Problem: The surface considered here, on the glycine cleavage system H protein from Bordetella avium, mixes chemistries that rarely want the same partner. Acidic residues (Asp33, Asp37, Asp43, Glu60) lie close to a basic one (Lys63), with greasy or small residues (Val39, Phe40, Val58, Val62, Ala64, Ala65) among them. A binder has to answer both charges without leaving the nonpolar patches bare. Which side chains should an antibody place there, and where?

Solution: Start from one antibody Fv and change it step by step, each time comparing the new design with the best so far, called the incumbent. Everything reported below, structures and outcomes alike, comes from computation; nothing has been measured at the bench. Binder residues carry the prefix H: (heavy chain) or L: (light chain), and target residues carry none. Numbers simply count along each chain as shown, not by an antibody scheme.

Target: MSLPTDRKYTTSHEWVKAEGDVFVVGITENAQDQLGDLVFVGDVSVGANLKAGETAGVVESVKAASDIYAPVDGVIVAFNDELEANPNLINESAFTAWIFKIKPLNAADADKLLDAAGYEAVANG

Starting design (heavy and light chains): VH: QVQLVESGGGVVQPGGSLRLSCAASGFTFSDNEMHWVRQVPGKGLEWVAIIRKRKGRQYYADSVQGRFTISRDNSKKTLFLRMNSLRAEDTAVYYCAKDLGTLPYFAYWGQGTLVTVSS VL: DIQMTQSPSTLSASVGDRVTITCRASQGIKNKLAWYQQKPGKAPKLLIYKASTLQSGVPSRFSGSGSGTEFTLTITSLQPEDFATYYCQQAYNRLTFGQGTKVEIK

Modelled complex:
């Protein structure tokens, strides 16, 4: 699948899409493929005040676990609780199955993130 | 030098229970995922369970789900497998295993402990 | 679960022979494959991981190749200590082993 161009990306394989005054965050198709079939998504604390790069949650398969990092400074405002029962939604459609929403301290921080072309270099590198 | 030593195997009747232990040394136990893998005598290997290093989430093979419980005591560097509702097909040598870190390639194994489920 | 099928089940060979064992996955597993050696009464010993990476301390006569669904373990000059049973194992989705290949003296 080609990378969506309507969002930003991190070097740690999160995608970030603006939706009103919050950023919607998930992991890329590349990241879910490397993890395999997911069995757990969670450890996301709604209300947590995070710095960019701090652990916001975790994604686990039987074989591997990976932290999901806050892409910007902000406050977690939602967790996608469909993923508690159905973590494999991420495997089915990584760019639709958002994991958390964060209200950024400074919305312009998205400008520091990678566009699709920039992330393609990280994913292939 | 990584060492894993299993104990607690023995003969048990169908429907019975048994608790296996694995004493670990030579690495930072709390920083490592730990597994149980079993082998029916003369047959192949079957992965049984994993316990995660941080929050200790456990995952099981379908064949043992709901009957076996993997656990760990990080202060005593010990891995456990509590086996309930044992069946004849659970007869096997049970190995404690440590992977290489990122993916479960089992670089270190104990000597194994035999569990026999028989009348 | 991903089924791992090894061939042959048993292989007769002489010291010095080149031995090839095949492992086939029921679906693509990329390079997420390991090979183990097991002698009677002993635990398995990791030989190769990531399809082709030799584990520390394993002799260079052992090599692995393949990706996707088909993988090969090769011993280029069989030694007396290599008579054993060999297992493949996938680490792509959950964890499953092949049924084993016994390498016997001819």
């Amino acid at each position: 699948m080609s990378l969506p161009t309507d969002r930003k990306y991190t070097t740690s394989h999160e995608w970030v899409k603006a939706e009103g005054d919050v950023f919607v965050v998930g992991i890329t198709e590349n990241a879910q493929d490397q993890l395999g079939d997911l069995v757990f998504v969670g450890d996301v604390s709604v209300g947590a005040n995070l710095k960019a790069g701090e652990t916001a949650g975790v994604v686990e398969s039987v074989k591997a676990a990976s932290d999901i990092y806050a892409p910007v400074d902000g406050v977690i405002v939602a967790f996608n609780d469909e993923l508690e029962a159905n973590p494999n939604l991420i495997n089915e459609s990584a760019f639709t199955a958002w994991i958390f929403k964060i209200k950024p301290l400074n919305a312009a921080d998205a400008d520091k993130l990678l566009d699709a072309a920039g992330y393609e270099a990280v994913a292939n590198g | 030098q990584v060492q894993l030593v299993e104990s607690g195997g023995g003969v048990v009747q169908p429907g019975g229970s048994l608790r296996l232990s694995c004493a670990a040394s030579g690495f930072t136990f709390s920083d490592n995922e730990m597994h149980w893998v079993r082998q029916v005598p003369g047959k192949g290997l079957e992965w049984v369970a994993i316990i995660r290093k941080r929050k200790g989430r456990q995952y099981y093979a379908d064949s043992v789900q709901g009957r076996f419980t993997i656990s760990r005591d990080n202060s005593k560097k010990t891995l456990f497998l509590r086996m309930n509702s044992l069946r004849a097909e659970d007869t096997a040598v049970y190995y404690c295993a440590k992977d290489l870190g990122t993916l479960p390639y089992f670089a270190y194994w104990g000597q194994g402990t035999l569990v026999t489920v028989s009348s | 679960d991903i089924q791992m099928t090894q061939s042959p089940s048993t292989l007769s060979a002489s010291v010095g022979d080149r031995v090839t064992i095949t492992c086939r996955a029921s679906q693509g597993i990329k390079n997420k494959l390991a090979w183990y050696q097991q002698k009677p009464g002993k635990a398995p010993k990791l030989l190769i991981y990531k399809a082709s990476t030799l584990q520390s301390g394993v002799p260079s006569r052992f090599s692995g190749s393949g990706s996707g669904t088909e993988f090969t373990l090769t011993i280029t000059s069989l030694q007396p200590e290599d008579f054993a049973t060999y297992y493949c194992q996938q680490a792509y989705n959950r964890l499953t082993f092949g049924q084993g290949t016994k390498v016997e003296i001819k």

The model does not settle on a trustworthy way of docking this starting antibody, so its contacts cannot be read at the outset.

Problem: H:Arg52 sits in CDR-H2, a loop that commonly meets the antigen. What does the replacement H:Arg52Tyr do, trading a long, positively charged side chain for an aromatic one?

Solution: This design is predicted to bind more weakly, so the arginine stays. Neither version docks in a pose that can be trusted, so no contact explains the drop. Tyrosine does give up arginine's positive charge, which may matter beside a surface rich in acids, but that is only an inference.

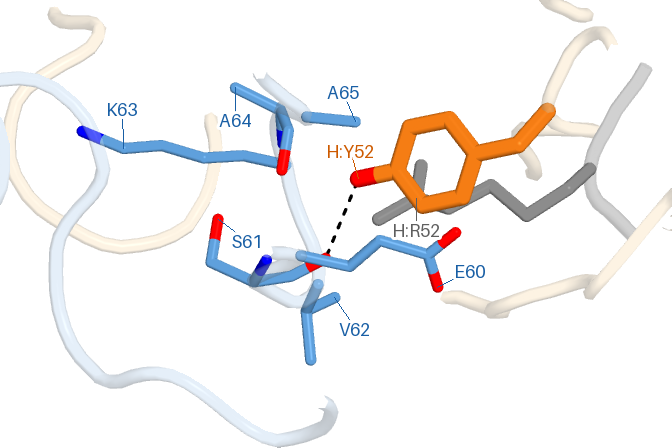
H:Arg52Tyr, with the old side chain in gray, the new one in orange and target residues Glu60, Ser61, Val62, Lys63, Ala64 and Ala65 in blue. Throughout, dashed lines are the polar contacts of just the one model drawn; only those that persist from model to model count as bonds in the text.

Problem: What if two loops change together, with H:Asn32His in CDR-H1 and H:Arg52Met in CDR-H2? Histidine brings a ring, while methionine is flexible and uncharged.

Solution: Computed binding goes down, and both replacements are dropped. The pose is unreliable before and after, so the contacts are silent. Methionine, like tyrosine, lacks arginine's charge, a possible reason for the loss, but this pair cannot show how much either change contributes.

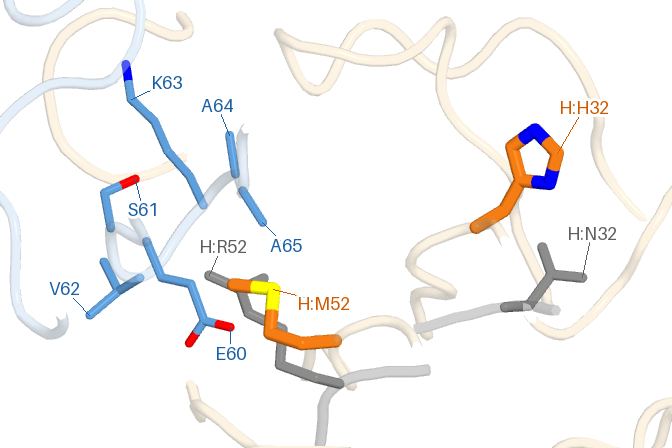
H:Arg52Met and H:Asn32His, drawn with target residues Glu60, Ser61, Val62, Lys63, Ala64 and Ala65.

Problem: Further along CDR-H2 lies H:Arg57. How does the design respond to H:Arg57Ile, which puts a branched, nonpolar side chain in place of a charged one?

Solution: It is predicted to bind more weakly than the incumbent, which therefore keeps H:Arg57. With no dependable pose on either side of the change, the reason stays open. Isoleucine can offer greasy contact but no charge, and the lost charge is one plausible cause.

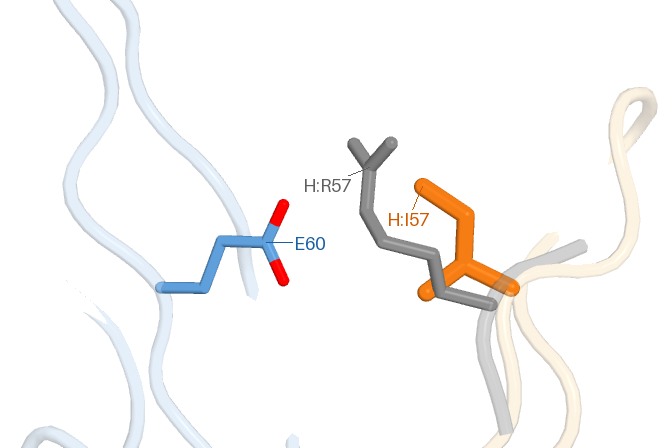
H:Arg57Ile, with the old binder laid onto the new pose and target residue Glu60 drawn.

Problem: Return to position 52 in CDR-H2. Does H:Arg52Phe, aromatic like tyrosine but without the hydroxyl group, suit the site?

Solution: Again the predicted binding is weaker, and the incumbent is unchanged. The docking remains too uncertain to assign contacts to either residue. Tyrosine, methionine and phenylalanine differ in shape and polarity but share the absence of a positive charge, so charge remains a reasonable, unproven explanation.

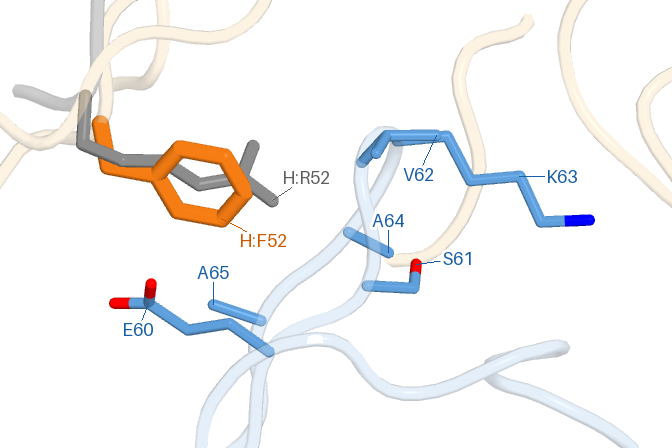
H:Arg52Phe, drawn with target residues Glu60, Ser61, Val62, Lys63, Ala64 and Ala65.

Problem: What happens at H:Arg57 when the side chain is removed altogether, as in H:Arg57Gly?

Solution: Computed binding goes down here too, and H:Arg57 is retained. No confident placement exists for either version, so the loss cannot be traced to a named contact. Glycine has neither charge nor side-chain reach, and either lack could contribute.

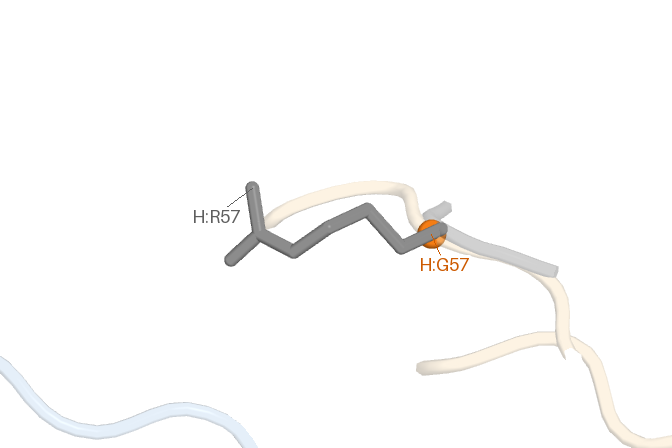
H:Arg57Gly, with the old binder laid onto the new pose and no target residue close enough to be drawn.

Problem: L:Asn93 belongs to CDR-L3, on the light chain. The replacement L:Asn93Asp keeps the size nearly constant but adds a negative charge. Is that an advantage on a surface holding both acids and a lysine?

Solution: This design is expected to bind more weakly, and L:Asn93 remains. The pose is again unsettled before and after. An added acid could be repelled by the target's own acids, but the contacts offer no way to check this.

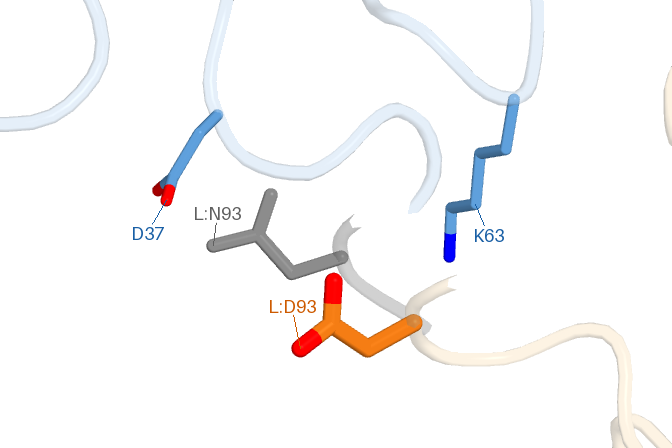
L:Asn93Asp, drawn with target residues Asp37 and Lys63.

Problem: H:Leu103 lies in CDR-H3. How does H:Leu103Asp, a change from a greasy side chain to a negatively charged one, alter the design?

Solution: It is predicted to bind far more tightly, and it becomes the new incumbent. The leucine had no readable contacts, since the earlier design had no reliable pose. The aspartate forms a salt bridge with target Lys63. Opposite charges attract, so this pairing is a likely contributor to the gain. The interface can now be read residue by residue.

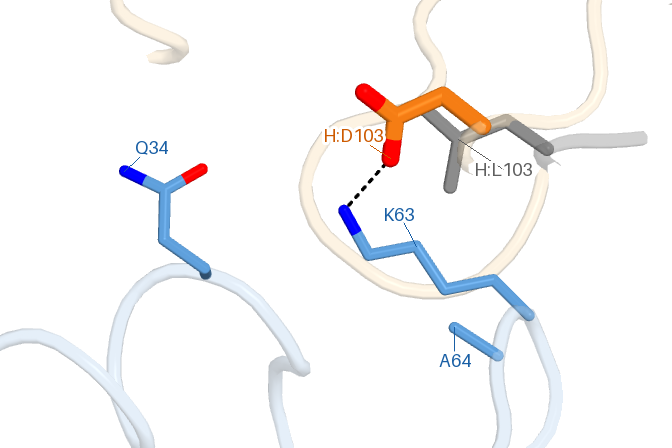
H:Leu103Asp, drawn with target residues Gln34, Lys63 and Ala64.

Problem: H:Tyr59 is another CDR-H2 residue. Does H:Tyr59Lys, which exchanges an aromatic ring for a flexible positive charge, help near the target's acids?

Solution: Computed binding goes down sharply, and the incumbent keeps its tyrosine. H:Tyr59 rests against Val39, Glu60 and Val62 and also hydrogen-bonds to Glu60. With lysine the model loses its confident pose, so no replacement contacts can be named. Lysine could in principle attract Glu60, but it has no aromatic ring to cover the valines, which may be what costs the design.

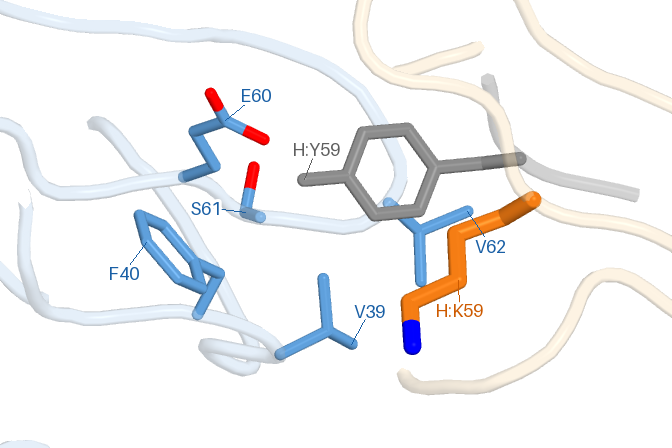
H:Tyr59Lys, drawn with target residues Val39, Phe40, Glu60, Ser61 and Val62.

Problem: Two light-chain loops change at once: L:Lys30Pro in CDR-L1 and L:Tyr92Asp in CDR-L3. One removes a positive charge and the other introduces a negative one. What is the combined effect?

Solution: The pair is predicted to bind more weakly, so neither replacement is kept. L:Lys30 had made a salt bridge with Asp33, whereas the proline has no lasting contact with the target. L:Tyr92 had hydrogen-bonded to Asp33 and, through its own backbone, to Lys63; the new aspartate only grazes Gly36 and Lys63. Elsewhere, L:Lys32 gains a hydrogen bond to the backbone of Gln34, while L:Asn93 loses one to the backbone of Asp37. Proline cannot replace lysine's charge, a plausible source of loss, but this design alone does not separate the two changes.

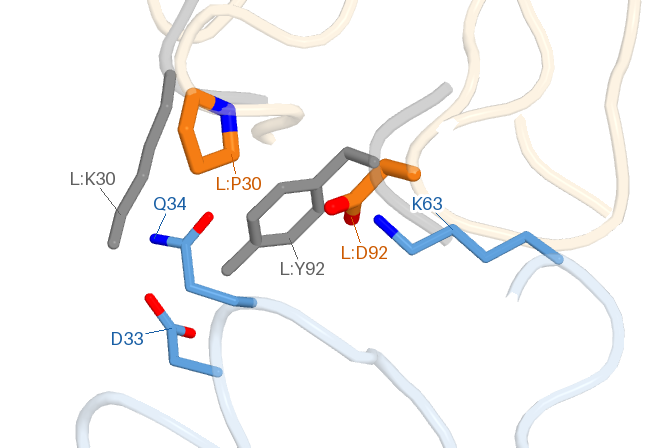
L:Tyr92Asp and L:Lys30Pro, drawn with target residues Asp33, Gln34 and Lys63.

Problem: What does L:Tyr92Asp do by itself, with L:Lys30 left in place?

Solution: This design is predicted to bind more tightly and becomes the incumbent, carrying L:Asp92 forward. The tyrosine's hydrogen bond to Asp33 disappears, but the backbone hydrogen bond from position 92 to Lys63 survives. A negative charge near Lys63 may help, although no salt bridge between them appears here. The comparison also clarifies the preceding pair: with L:Asp92 present, adding L:Lys30Pro turns a predicted gain into a loss.

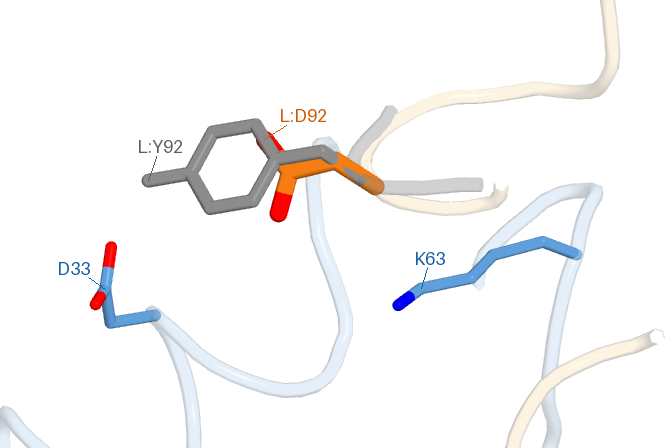
L:Tyr92Asp, drawn with target residues Asp33 and Lys63.

Problem: Next door in CDR-L3 is the small L:Ala91. Can L:Ala91Tyr use its larger aromatic side chain to cover more of the target?

Solution: The computed binding is far weaker, and L:Ala91 stays. The alanine's backbone hydrogen-bonds to Lys63; the tyrosine touches that lysine only lightly. L:Asp92 gains a salt bridge with Lys63, but H:Asp103 loses its own. H:Arg57 also gives up its packing against Glu60, and L:Lys32 its hydrogen bond to Gln34. Tyrosine is much bulkier than alanine, so crowding may be what disturbs these neighbors.

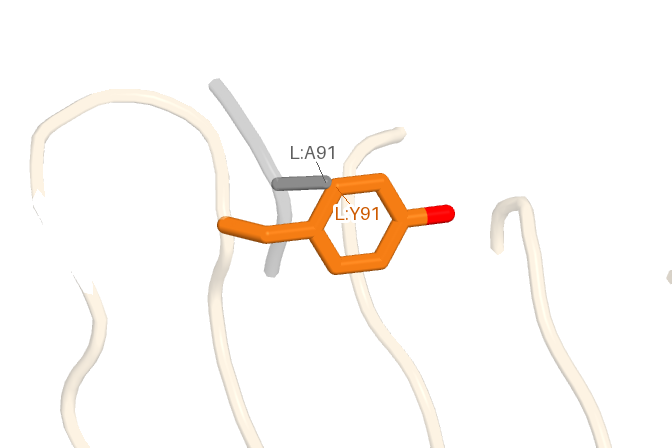
L:Ala91Tyr, with no target residue close enough to be drawn.

Problem: Consider H:Lys55Tyr in CDR-H2 together with L:Lys32Gln in CDR-L1. Both remove a positive charge, and L:Lys32 lies close to the like-charged Lys63. Does the design benefit?

Solution: It is predicted to bind far more weakly, and both lysines remain. Position H:55 has no lasting target contact with either residue. L:Lys32, despite its awkward proximity to Lys63, hydrogen-bonds to Gln34 and lies against it; the glutamine has only a faint contact with Lys63. Also gone are the H:Asp103 salt bridge and the backbone hydrogen bonds from L:Ala91 and L:Asp92, all to Lys63. Losing the hold on Gln34 may contribute, but the two replacements are not tested apart.

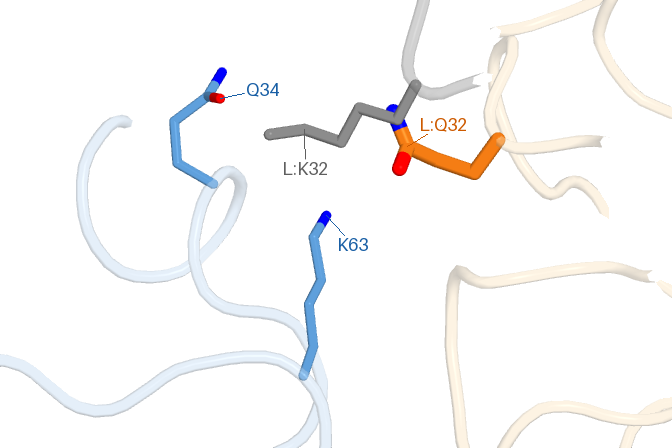
L:Lys32Gln, drawn with target residues Gln34 and Lys63.

Problem: Now two conservative changes come together: H:Arg54Lys in CDR-H2, which preserves charge, and L:Leu95Met in CDR-L3, which preserves a nonpolar character. Do such small shifts matter?

Solution: Computed binding goes up, and both replacements enter the incumbent. Yet the listed contacts do not explain why. H:54 has no lasting target contact before or after, and both leucine and methionine at L:95 lie against Lys63. Since the changes arrive as a pair, neither can be credited alone.

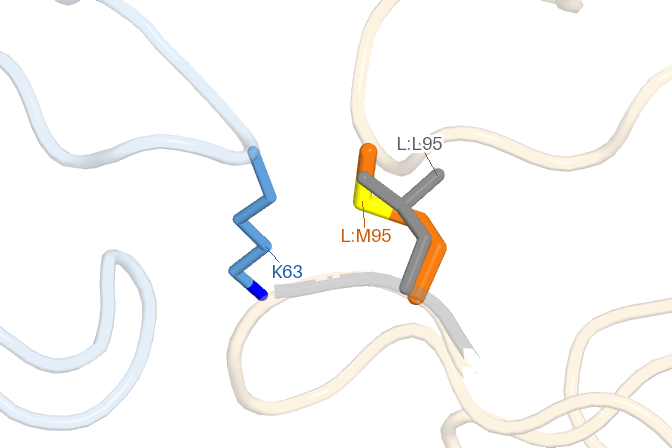
L:Leu95Met, drawn with target residue Lys63.

Problem: With a readable interface, what does H:Arg52Ala reveal about the CDR-H2 arginine when its side chain is cut back to a small, neutral one?

Solution: This design is predicted to bind far more weakly, and the arginine is kept. H:Arg52 forms a salt bridge with Glu60, reaches the backbone of Ser61, Val62 and Ala64 with hydrogen bonds, and lies against Ala64 and Ala65. With alanine, the confident pose vanishes. Alanine is too short and has no charge to replace those interactions, a likely reason for the large loss.

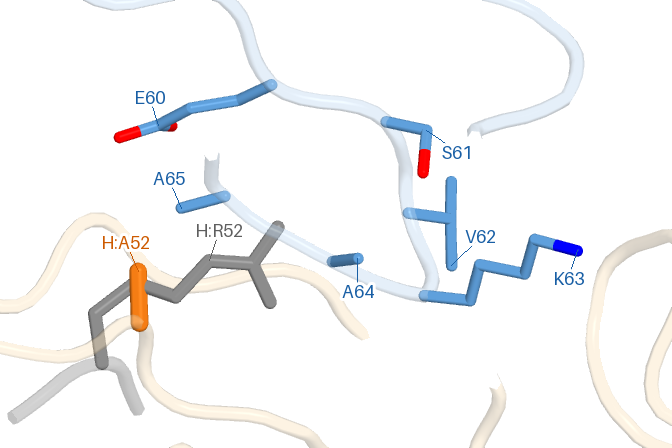
H:Arg52Ala, drawn with target residues Glu60, Ser61, Val62, Lys63, Ala64 and Ala65.

Problem: H:Arg57Met in CDR-H2 and H:Asp103Tyr in CDR-H3 each swap a charged residue for an uncharged one. Can size and surface contact compensate?

Solution: Predicted binding falls by a large margin, so the incumbent keeps both charged residues. H:Arg57 bridges to Asp43 and Glu60 and also covers part of Phe40 and Glu60, while H:Asp103 pairs with Lys63. The changed design has no trustworthy pose. Loss of these charge pairs is a sensible explanation, but the share belonging to each position is unknown.

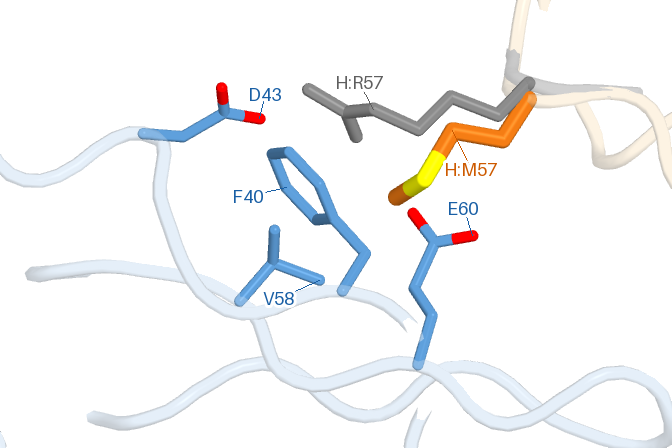
H:Arg57Met, with the variant laid onto the earlier design's pose and target residues Phe40, Asp43, Val58 and Glu60 drawn.

Problem: In CDR-H2, H:Arg52Asn and H:Tyr59Arg remove one arginine and place another a few positions along. Is the positive charge just as useful there?

Solution: The design is predicted to bind much more weakly, and neither replacement is adopted. H:Arg52's salt bridge with Glu60 and its backbone hydrogen bonds are no longer seen, nor is H:Tyr59's contact with Val39, Glu60 and Val62, because the model again lacks a confident pose. Asparagine is shorter and neutral, and arginine has no aromatic ring; both differences may matter, but their effects are not separated.

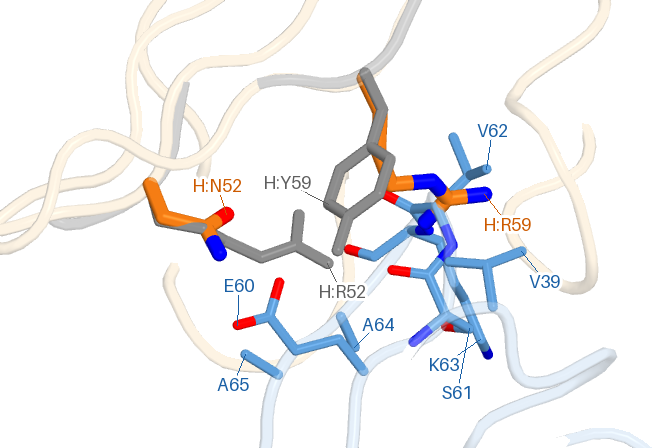
H:Tyr59Arg and H:Arg52Asn, with the variant laid onto the earlier design's pose and target residues Val39, Glu60, Ser61, Val62, Lys63, Ala64 and Ala65 drawn.

The overall best is therefore the design carrying H:Leu103Asp, L:Tyr92Asp, H:Arg54Lys and L:Leu95Met. It is predicted to bind far more tightly than the starting antibody, and its modelled interface is confident.

Final design (heavy and light chains): VH: QVQLVESGGGVVQPGGSLRLSCAASGFTFSDNEMHWVRQVPGKGLEWVAIIRKKKGRQYYADSVQGRFTISRDNSKKTLFLRMNSLRAEDTAVYYCAKDLGTDPYFAYWGQGTLVTVSS VL: DIQMTQSPSTLSASVGDRVTITCRASQGIKNKLAWYQQKPGKAPKLLIYKASTLQSGVPSRFSGSGSGTEFTLTITSLQPEDFATYYCQQADNRMTFGQGTKVEIK

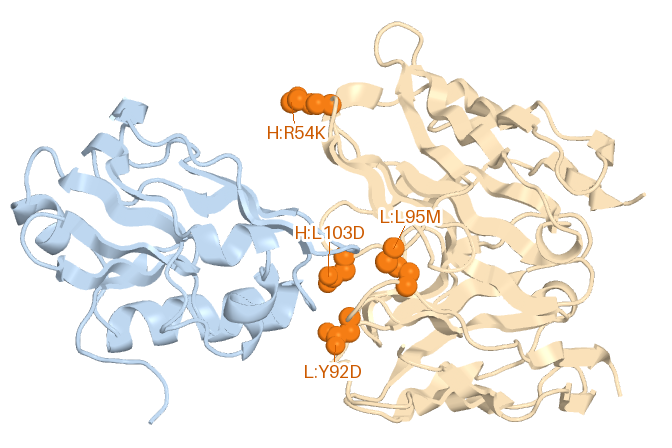
The whole final complex, with the target in pale blue, the binder in pale orange and the side chains that differ from the start shown as orange spheres.

Problem: What, then, does this target want from a binder?

Solution: The predictions favor a heavy chain that meets Glu60 with positive charge and Lys63 with negative charge. H:52 and H:57 call for arginine: every neutral replacement tried there, alone or in a pair, is predicted to weaken binding. H:59 favors tyrosine, whose ring covers Val39 and Val62 while it also bonds to Glu60; lysine fails alone, and arginine fails alongside a change at H:52. H:103 favors aspartate, facing Lys63.

On the light chain, the predictions favor lysine at L:30, opposite Asp33, and a small residue at L:91, where bulk appears costly. Aspartate suits L:92, yet it is disfavored at L:93, where the final model has asparagine bonding to Asp37. An acid's value therefore depends on its exact position. Lysine at L:32 looks worth keeping, though it was changed only as part of a pair, and the benefit of H:Lys54 with L:Met95 remains shared and unexplained.

What to avoid, on this evidence, is neutralizing the CDR-H2 arginines, trading the H:59 ring for charge, or crowding the light-chain loop beside Lys63.